The target is a universal stress protein from a Gammaproteobacteria bacterium.

Target sequence: MSQENTCIIAALDLSDDLEAVASKARYLADCMQLPVRLLHIIDDQALIELSNEFGPGNTPGSGYIQQELRDEYIARHKIGARLNLSDNQLGELEIRAGQHCAKTLEQRARDLNASVIVTGQPETHFGSVVSHLARHAHCDVYIVRTRPK

Starting minibinder: MSYIEYDIDEFDDLLEDFEDEDFVIIVLNVRENGEERRYAIVISDEDDKPSVKVYLLIRRAAQ

Co-folded model of the target and the binder:
Amino acid sequence: MSQENTCIIAALDLSDDLEAVASKARYLADCMQLPVRLLHIIDDQALIELSNEFGPGNTPGSGYIQQELRDEYIARHKIGARLNLSDNQLGELEIRAGQHCAKTLEQRARDLNASVIVTGQPETHFGSVVSHLARHAHCDVYIVRTRPK
Amino acid sequence: MSYIEYDIDEFDDLLEDFEDEDFVIIVLNVRENGEERRYAIVISDEDDKPSVKVYLLIRRAAQ
Repeated sequence: MSQENTCIIAALDLSDDLEAVASKARYLADCMQLPVRLLHIIDDQALIELSNEFGPGNTPGSGYIQQELRDEYIARHKIGARLNLSDNQLGELEIRAGQHCAKTLEQRARDLNASVIVTGQPETHFGSVVSHLARHAHCDVYIVRTRPK
Repeated sequence: MSYIEYDIDEFDDLLEDFEDEDFVIIVLNVRENGEERRYAIVISDEDDKPSVKVYLLIRRAAQ
């Protein structure tokens, strides 16, 4: 009955590639008849800033954040609107915190037995999640970037 | 299929080669002759013409 308990992960960054990543992941998932998991890893600086406004609510390295912080974060970055998600679909978005975004993503993909990680080109020059995944991910990685010319 | 060997630790430089282009990069993990290999297939738009380049990602031995 089970489908090998695998999925396609859309690794969502708050850069301008958010919609492209989700769209590619959904396309691949439809073709492969696999579920999509939308996953966003909060970078450490953003988590620190959010926690300072709401007081300590998360244990460092726990991977999960308290619901109030999650709701505020989603609202601030307009994640629901940017992904065109209903309230129910937004509840299925997985948001995790970790000391190292790329390692947190890689470990979660292993825990979910992902077949593919779909990710975008990061905007920063430091700590490239894309380079980490290319070097270390257990599964295939699709890296998508589109830019107007 | 032909491919170019590319140092996996320099993957950021590969991304920079395509910084002004739309691209899809597919990192594939395959098993060949009992050996695990990792390829990067770069599909990009070059002067409105599709371009495909294949790299075998290798890890150079530390000295």

All structures and outcomes described here are computed predictions, not laboratory measurements.

## Step 1: V27N

Changing the binder's V27 to asparagine is predicted to weaken binding sharply. The valine packs against target A134 and V141 and pairs its backbone with V141, whereas the variant cannot be docked with confidence. A polar amide probably suits this nonpolar spot poorly.

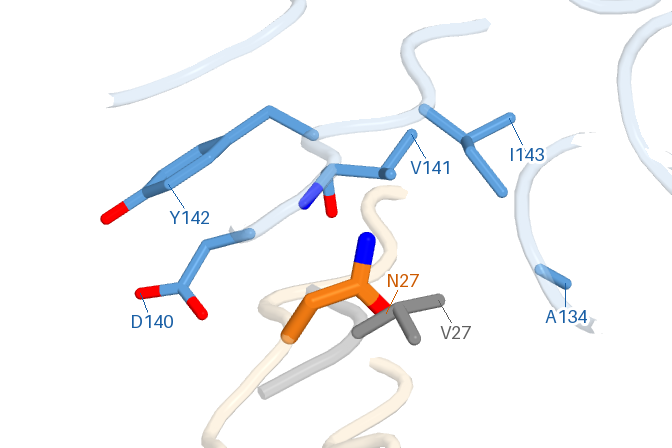
V27N laid onto the earlier pose near target A134 and V141, with the old side chain gray, the new one orange and target residues blue. Only one of the repeated predictions is pictured each time, with dashes for its possible hydrogen bonds; the text follows the consensus of the predictions, so the two can differ.

## Step 2: R38H

R38H ranks lower. The arginine, on the binder's third strand, hydrogen-bonds to the backbone of target A134, R135 and A137, where a helix ends. Histidine is likely too short to do the same, though the variant has no reliable pose to inspect.

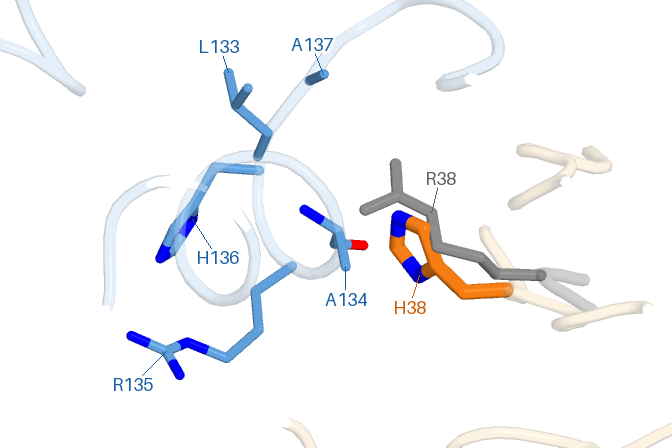
R38H beside target A134, R135 and A137.

## Step 3: E21L

E21L is a better predicted binder and becomes the current lead. Both side chains leave this loop residue's backbone hydrogen bond to target R145 in place, so the contacts don't explain the gain.

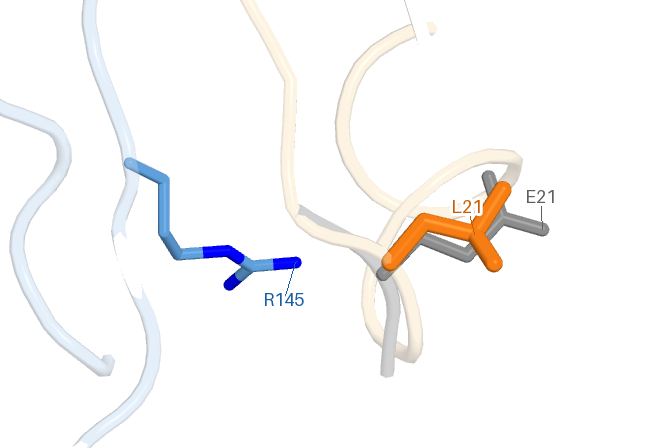
E21L beside target R145.

## Step 4: E16S, F23K, R59W

With E16S, F23K and R59W, predicted affinity is lower. Binder K23 keeps the backbone pairing with target R145 but loses the ring's packing on Q121 and R145. W59 removes a like-charge pairing with target R135, but also a hydrogen bond to its backbone, while S16 only grazes target Q121. No single change can be blamed.

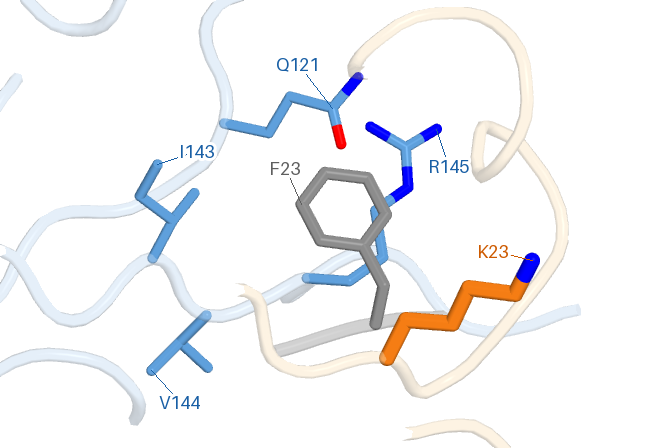
F23K among target Q121, I143 and R145.

## Step 5: F23Y

F23Y is predicted to strengthen binding, and joins L21 in the current lead. On the binder's second strand, the ring now packs on target I143 and R145 instead of Q121 and R145, with backbone pairing intact. Tyrosine may suit this partly polar site by combining a flat face with a hydroxyl.

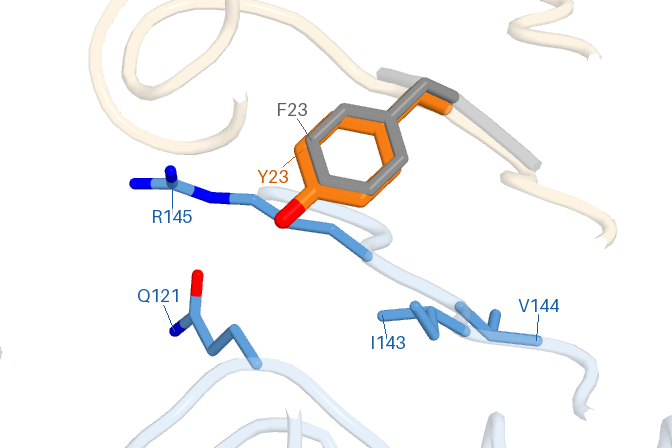
F23Y among target Q121, I143 and R145.

## Step 6: V27F

V27F ranks far lower. The ring reaches target V130, L133, A134, V141 and I143, but binder F11 loses its packing on A134 and I143, and binder R38 its bond to the R135 backbone. The extra bulk appears to crowd out its neighbours.

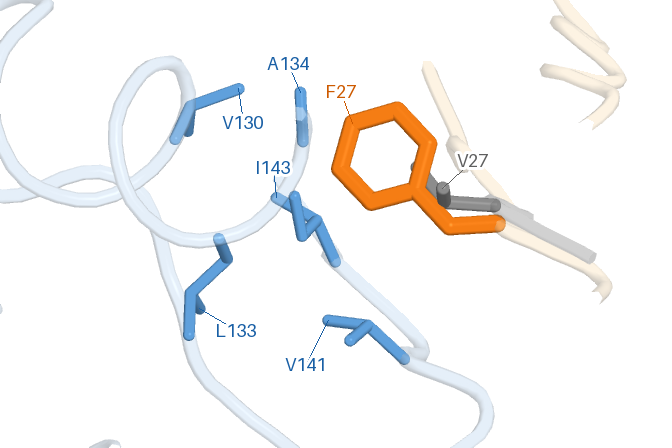
V27F against target V130, L133, A134, V141 and I143.

## Step 7: E16V, Y23I, I26R

Together, E16V, Y23I and I26R give a much poorer predicted binder. The pose shifts, and binder residue 23 pairs with target I143 instead of R145. Binder R26 trades packing on target Y142 for a salt bridge to D140, and V16 meets target H125. The altered strand pairing may cost more than these additions bring.

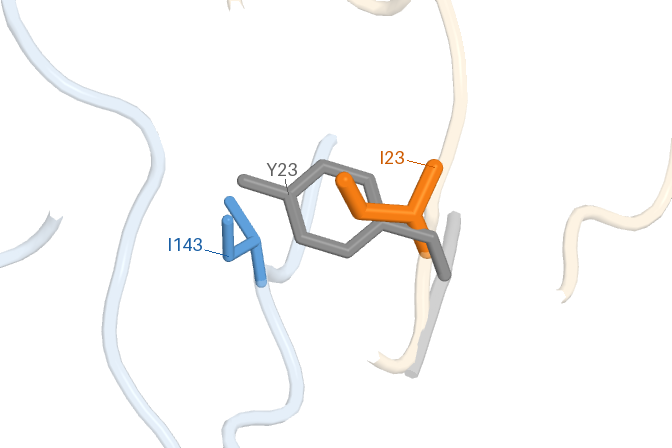
Y23I beside target I143, with the old binder laid onto the new pose.

## Step 8: F11L, F18S, D20L

Predicted affinity falls with F11L, F18S and D20L. From the binder's helix, F11 covers target V130, S131, A134 and I143; leucine makes no lasting contact. L20 gives up a salt bridge and backbone bond to target R147, while position 18 stays off the interface. Either loss could be responsible.

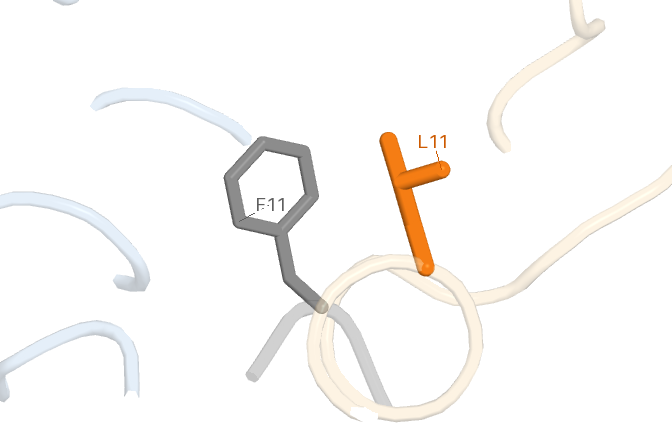
F11L, with the old binder laid onto the new pose and no target residue near enough to draw.

## Step 9: D9A, I26S, L28A

D9A, I26S and L28A rank far lower. Binder S26 still rests on target Y142, A28 largely withdraws from target D140, and position 9 only brushes target R135 either way. Serine and alanine offer less surface and favor strands less than the residues they replace, which may matter here.

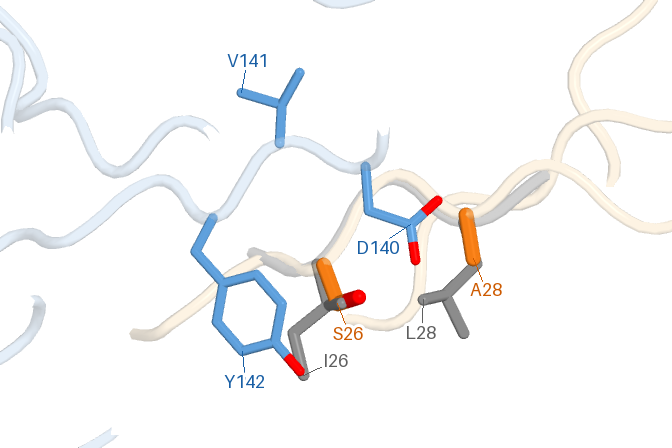
I26S and L28A opposite target D140, V141 and Y142.

## Step 10: I25H

I25H is predicted to weaken binding greatly, and yields no trustworthy pose. The isoleucine both packs on target I143 and pairs with its backbone. A polar ring is presumably a poor substitute for a branched hydrocarbon in the middle of the paired strand.

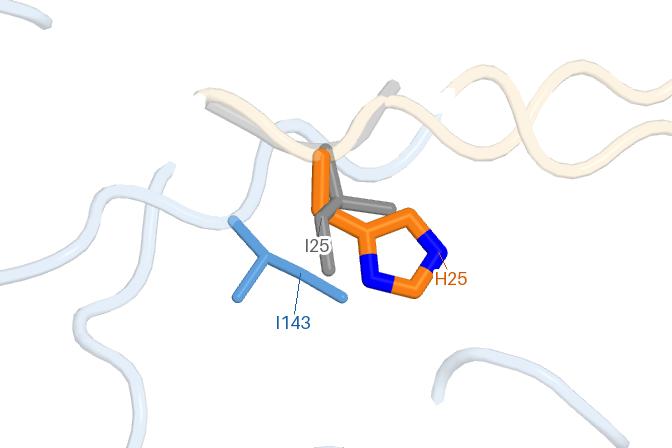
I25H beside target I143.

## Step 11: F11Y

F11Y is a far poorer predicted binder. The tyrosine keeps target S131 and A134 but loses V130 and I143, and binder L15 also leaves V130. The hydroxyl that helps at position 23 seems unwelcome on this more hydrophobic patch.

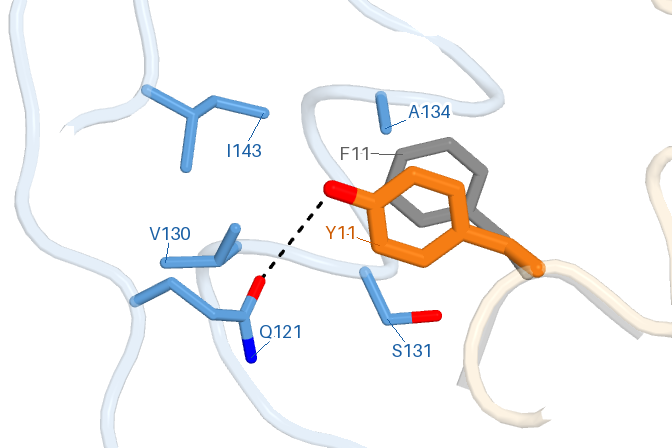
F11Y near target V130, S131, A134 and I143.

## Step 12: E16D, E19L, V27I

With E16D, E19L and V27I, predicted affinity is much lower. Binder L19 loses the backbone bond to target R145, I27 packs on target V141 and I143 rather than A134, and D16 has no stable partner. This fits a tight size limit at 27, without isolating it.

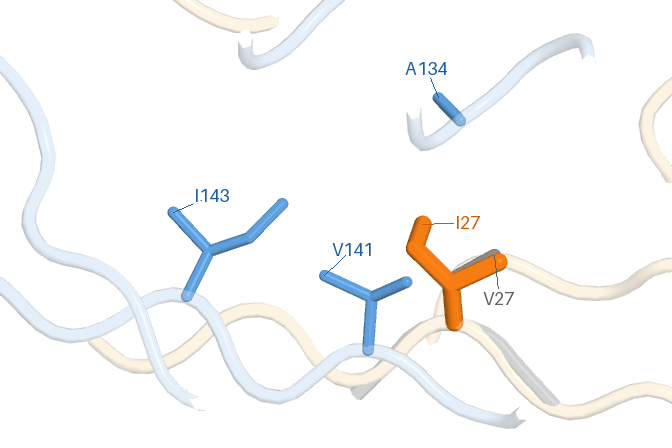
V27I near target A134, V141 and I143.

## Step 13: D12Q, L28G, R38I

D12Q, L28G and R38I rank much lower, with no dependable pose. On the binder, isoleucine cannot make R38's side-chain hydrogen bonds, and glycine removes the packing on target D140 and may loosen the strand. D12 has only glancing contact with target S128 and S131. Their separate effects are unknown.

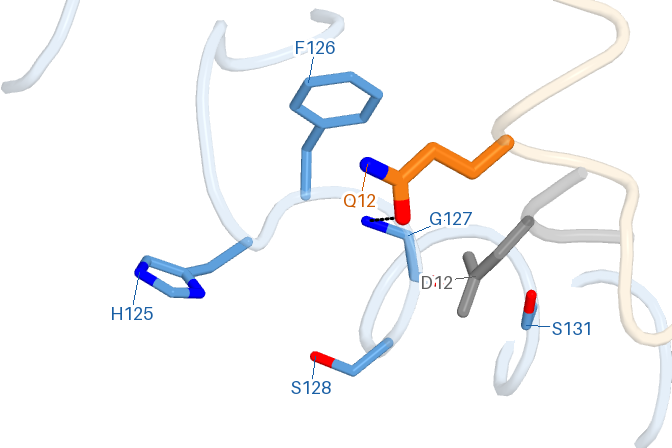
D12Q near target S128 and S131.

## Step 14: V24A

V24A leaves predicted affinity about the same, and is not kept. Both side chains merely skim the target strand around I143 and V144, so this binder position seems to contribute little through its side chain.

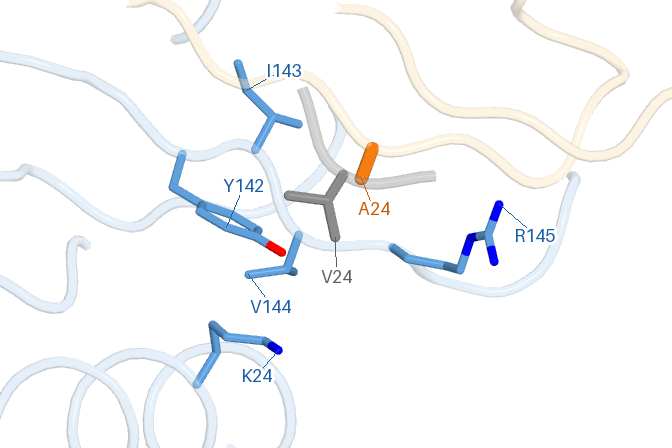
V24A alongside target Y142, I143, V144 and R145.

## Step 15: F11M

F11M is predicted to weaken binding severely. Like tyrosine, methionine keeps target S131 and A134 but misses V130 and I143. Being hydrophobic is apparently not enough; the patch seems to need phenylalanine's shape too.

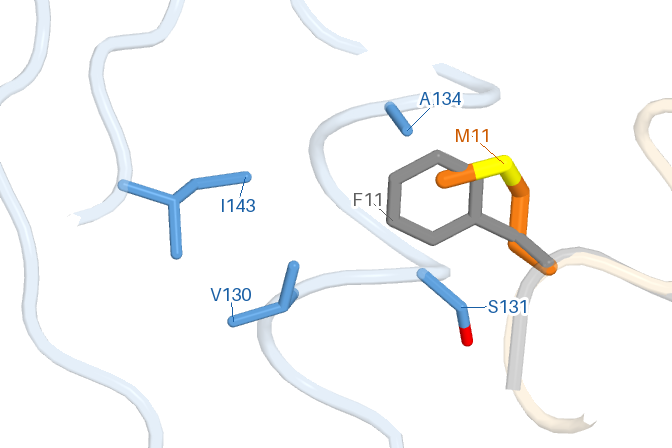
F11M near target V130, S131, A134 and I143.

## Step 16: L15F

L15F ranks lower. On the binder's helix, the leucine packs on target V130, and the ring adds P122 and I143. The contacts don't account for the decline, though crowding near binder F11 is possible.

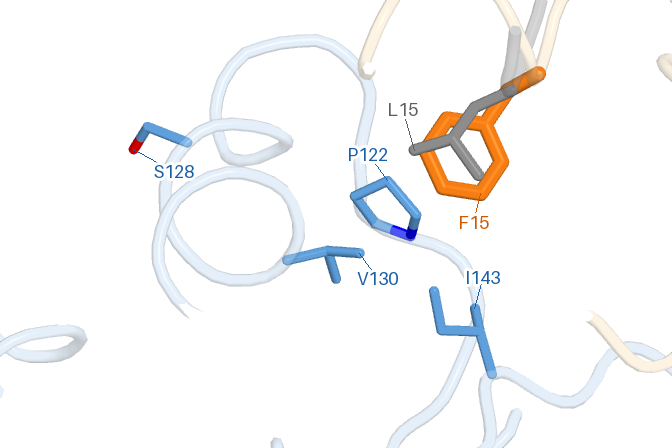
L15F near target P122, V130 and I143.

## Step 17: D20Y, L28F, N29I

D20Y, L28F and N29I make a poorer predicted binder. Binder F28 still packs on target D140, and I29 adds packing on target H138 and C139. Y20, however, loses the salt bridge and backbone bond to target R147. As in step 8, that loss is a plausible but unisolated cause.

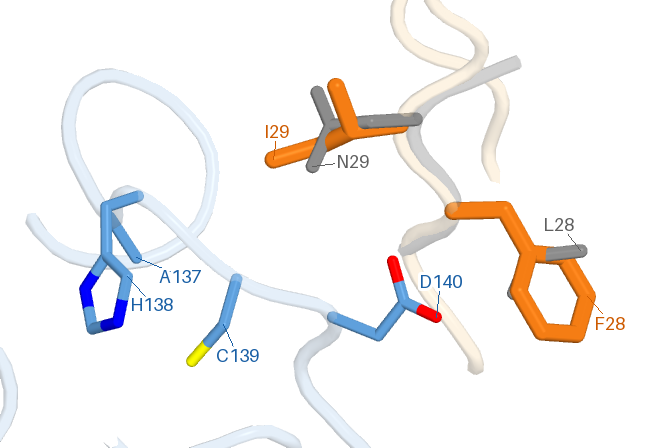
N29I and L28F near target H138, C139 and D140.

## Step 18: D22N, L28K, V54M

With D22N, L28K and V54M, predicted affinity is higher, and all three enter the current lead. Binder N22 keeps the aspartate's contacts with target T146 and R147, adding a hydrogen bond to R145 and packing on both arginines. K28 still packs on target D140 and now forms a salt bridge with it, although binder N29 loses its backbone bond there. M54 stays off the interface. The new polar contacts plausibly help, but no change is tested alone.

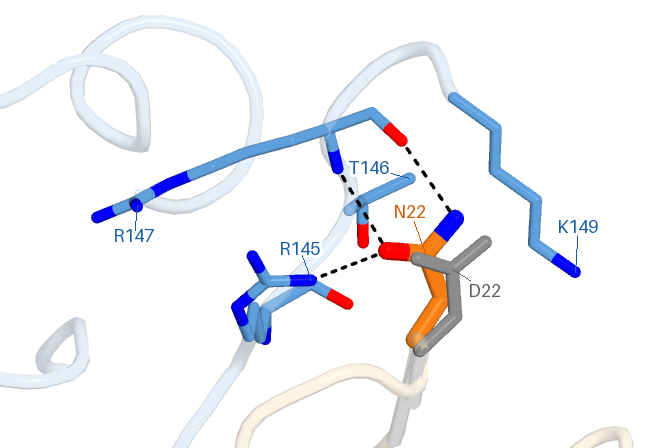
D22N beside target R145, T146 and R147.

## Step 19: Y23K

Y23K ranks far lower. In the current lead, the tyrosine hydrogen-bonds to target Q121, packs on I143 and R145, and pairs with the R145 backbone. Lysine retains only a faint touch on R145, and binder N22 loses contacts with target T146 and R147. Removing the ring and putting a positive charge beside an arginine probably both hurt.

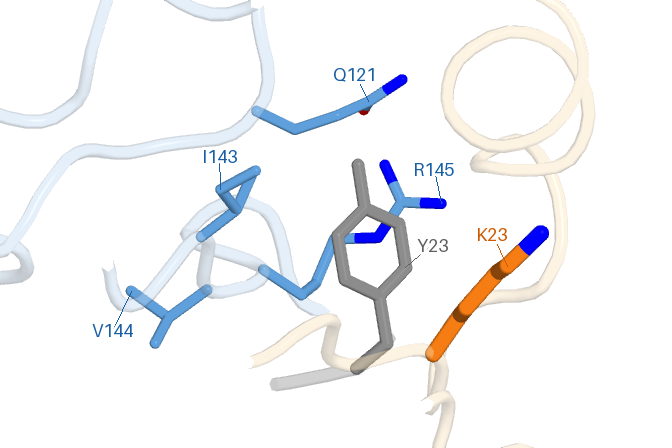
Y23K among target Q121, I143 and R145.

## What this target wants

The best design is that of step 18, carrying E21L, D22N, F23Y, L28K and V54M. It ranks far above the start, and its interface is predicted with confidence.

Final sequence: MSYIEYDIDEFDDLLEDFEDLNYVIIVKNVRENGEERRYAIVISDEDDKPSVKMYLLIRRAAQ

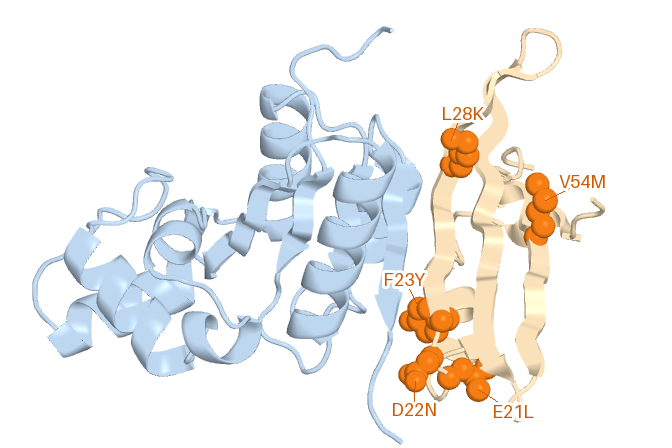
The final complex, with the target pale blue, the binder pale orange and side chains that differ from the start as orange spheres.

The predictions favor a binder strand whose residues 23, 25 and 27 pair with the backbone of target R145, I143 and V141. They prefer tyrosine at 23, isoleucine at 25 and a compact valine at 27. On the binder's helix, they favor phenylalanine at 11, covering target V130, A134 and I143, and leucine over phenylalanine at 15.

Around this core, they favor polar partners: binder R38 reaching the backbone at the end of the target helix and, on less direct evidence, D20 near target R147, N22 near R145 and K28 opposite D140. Leucine is preferred to glutamate at binder position 21 for unclear reasons, and 24 tolerates alanine.

The predictions disfavor polar side chains at binder positions 25 and 27, extra bulk at 27, lysine at 23 and every replacement tried for F11. Shrinking 26 or 28 also looks risky, though it is tested only in combinations. Touching more of the target is no guarantee of higher predicted affinity.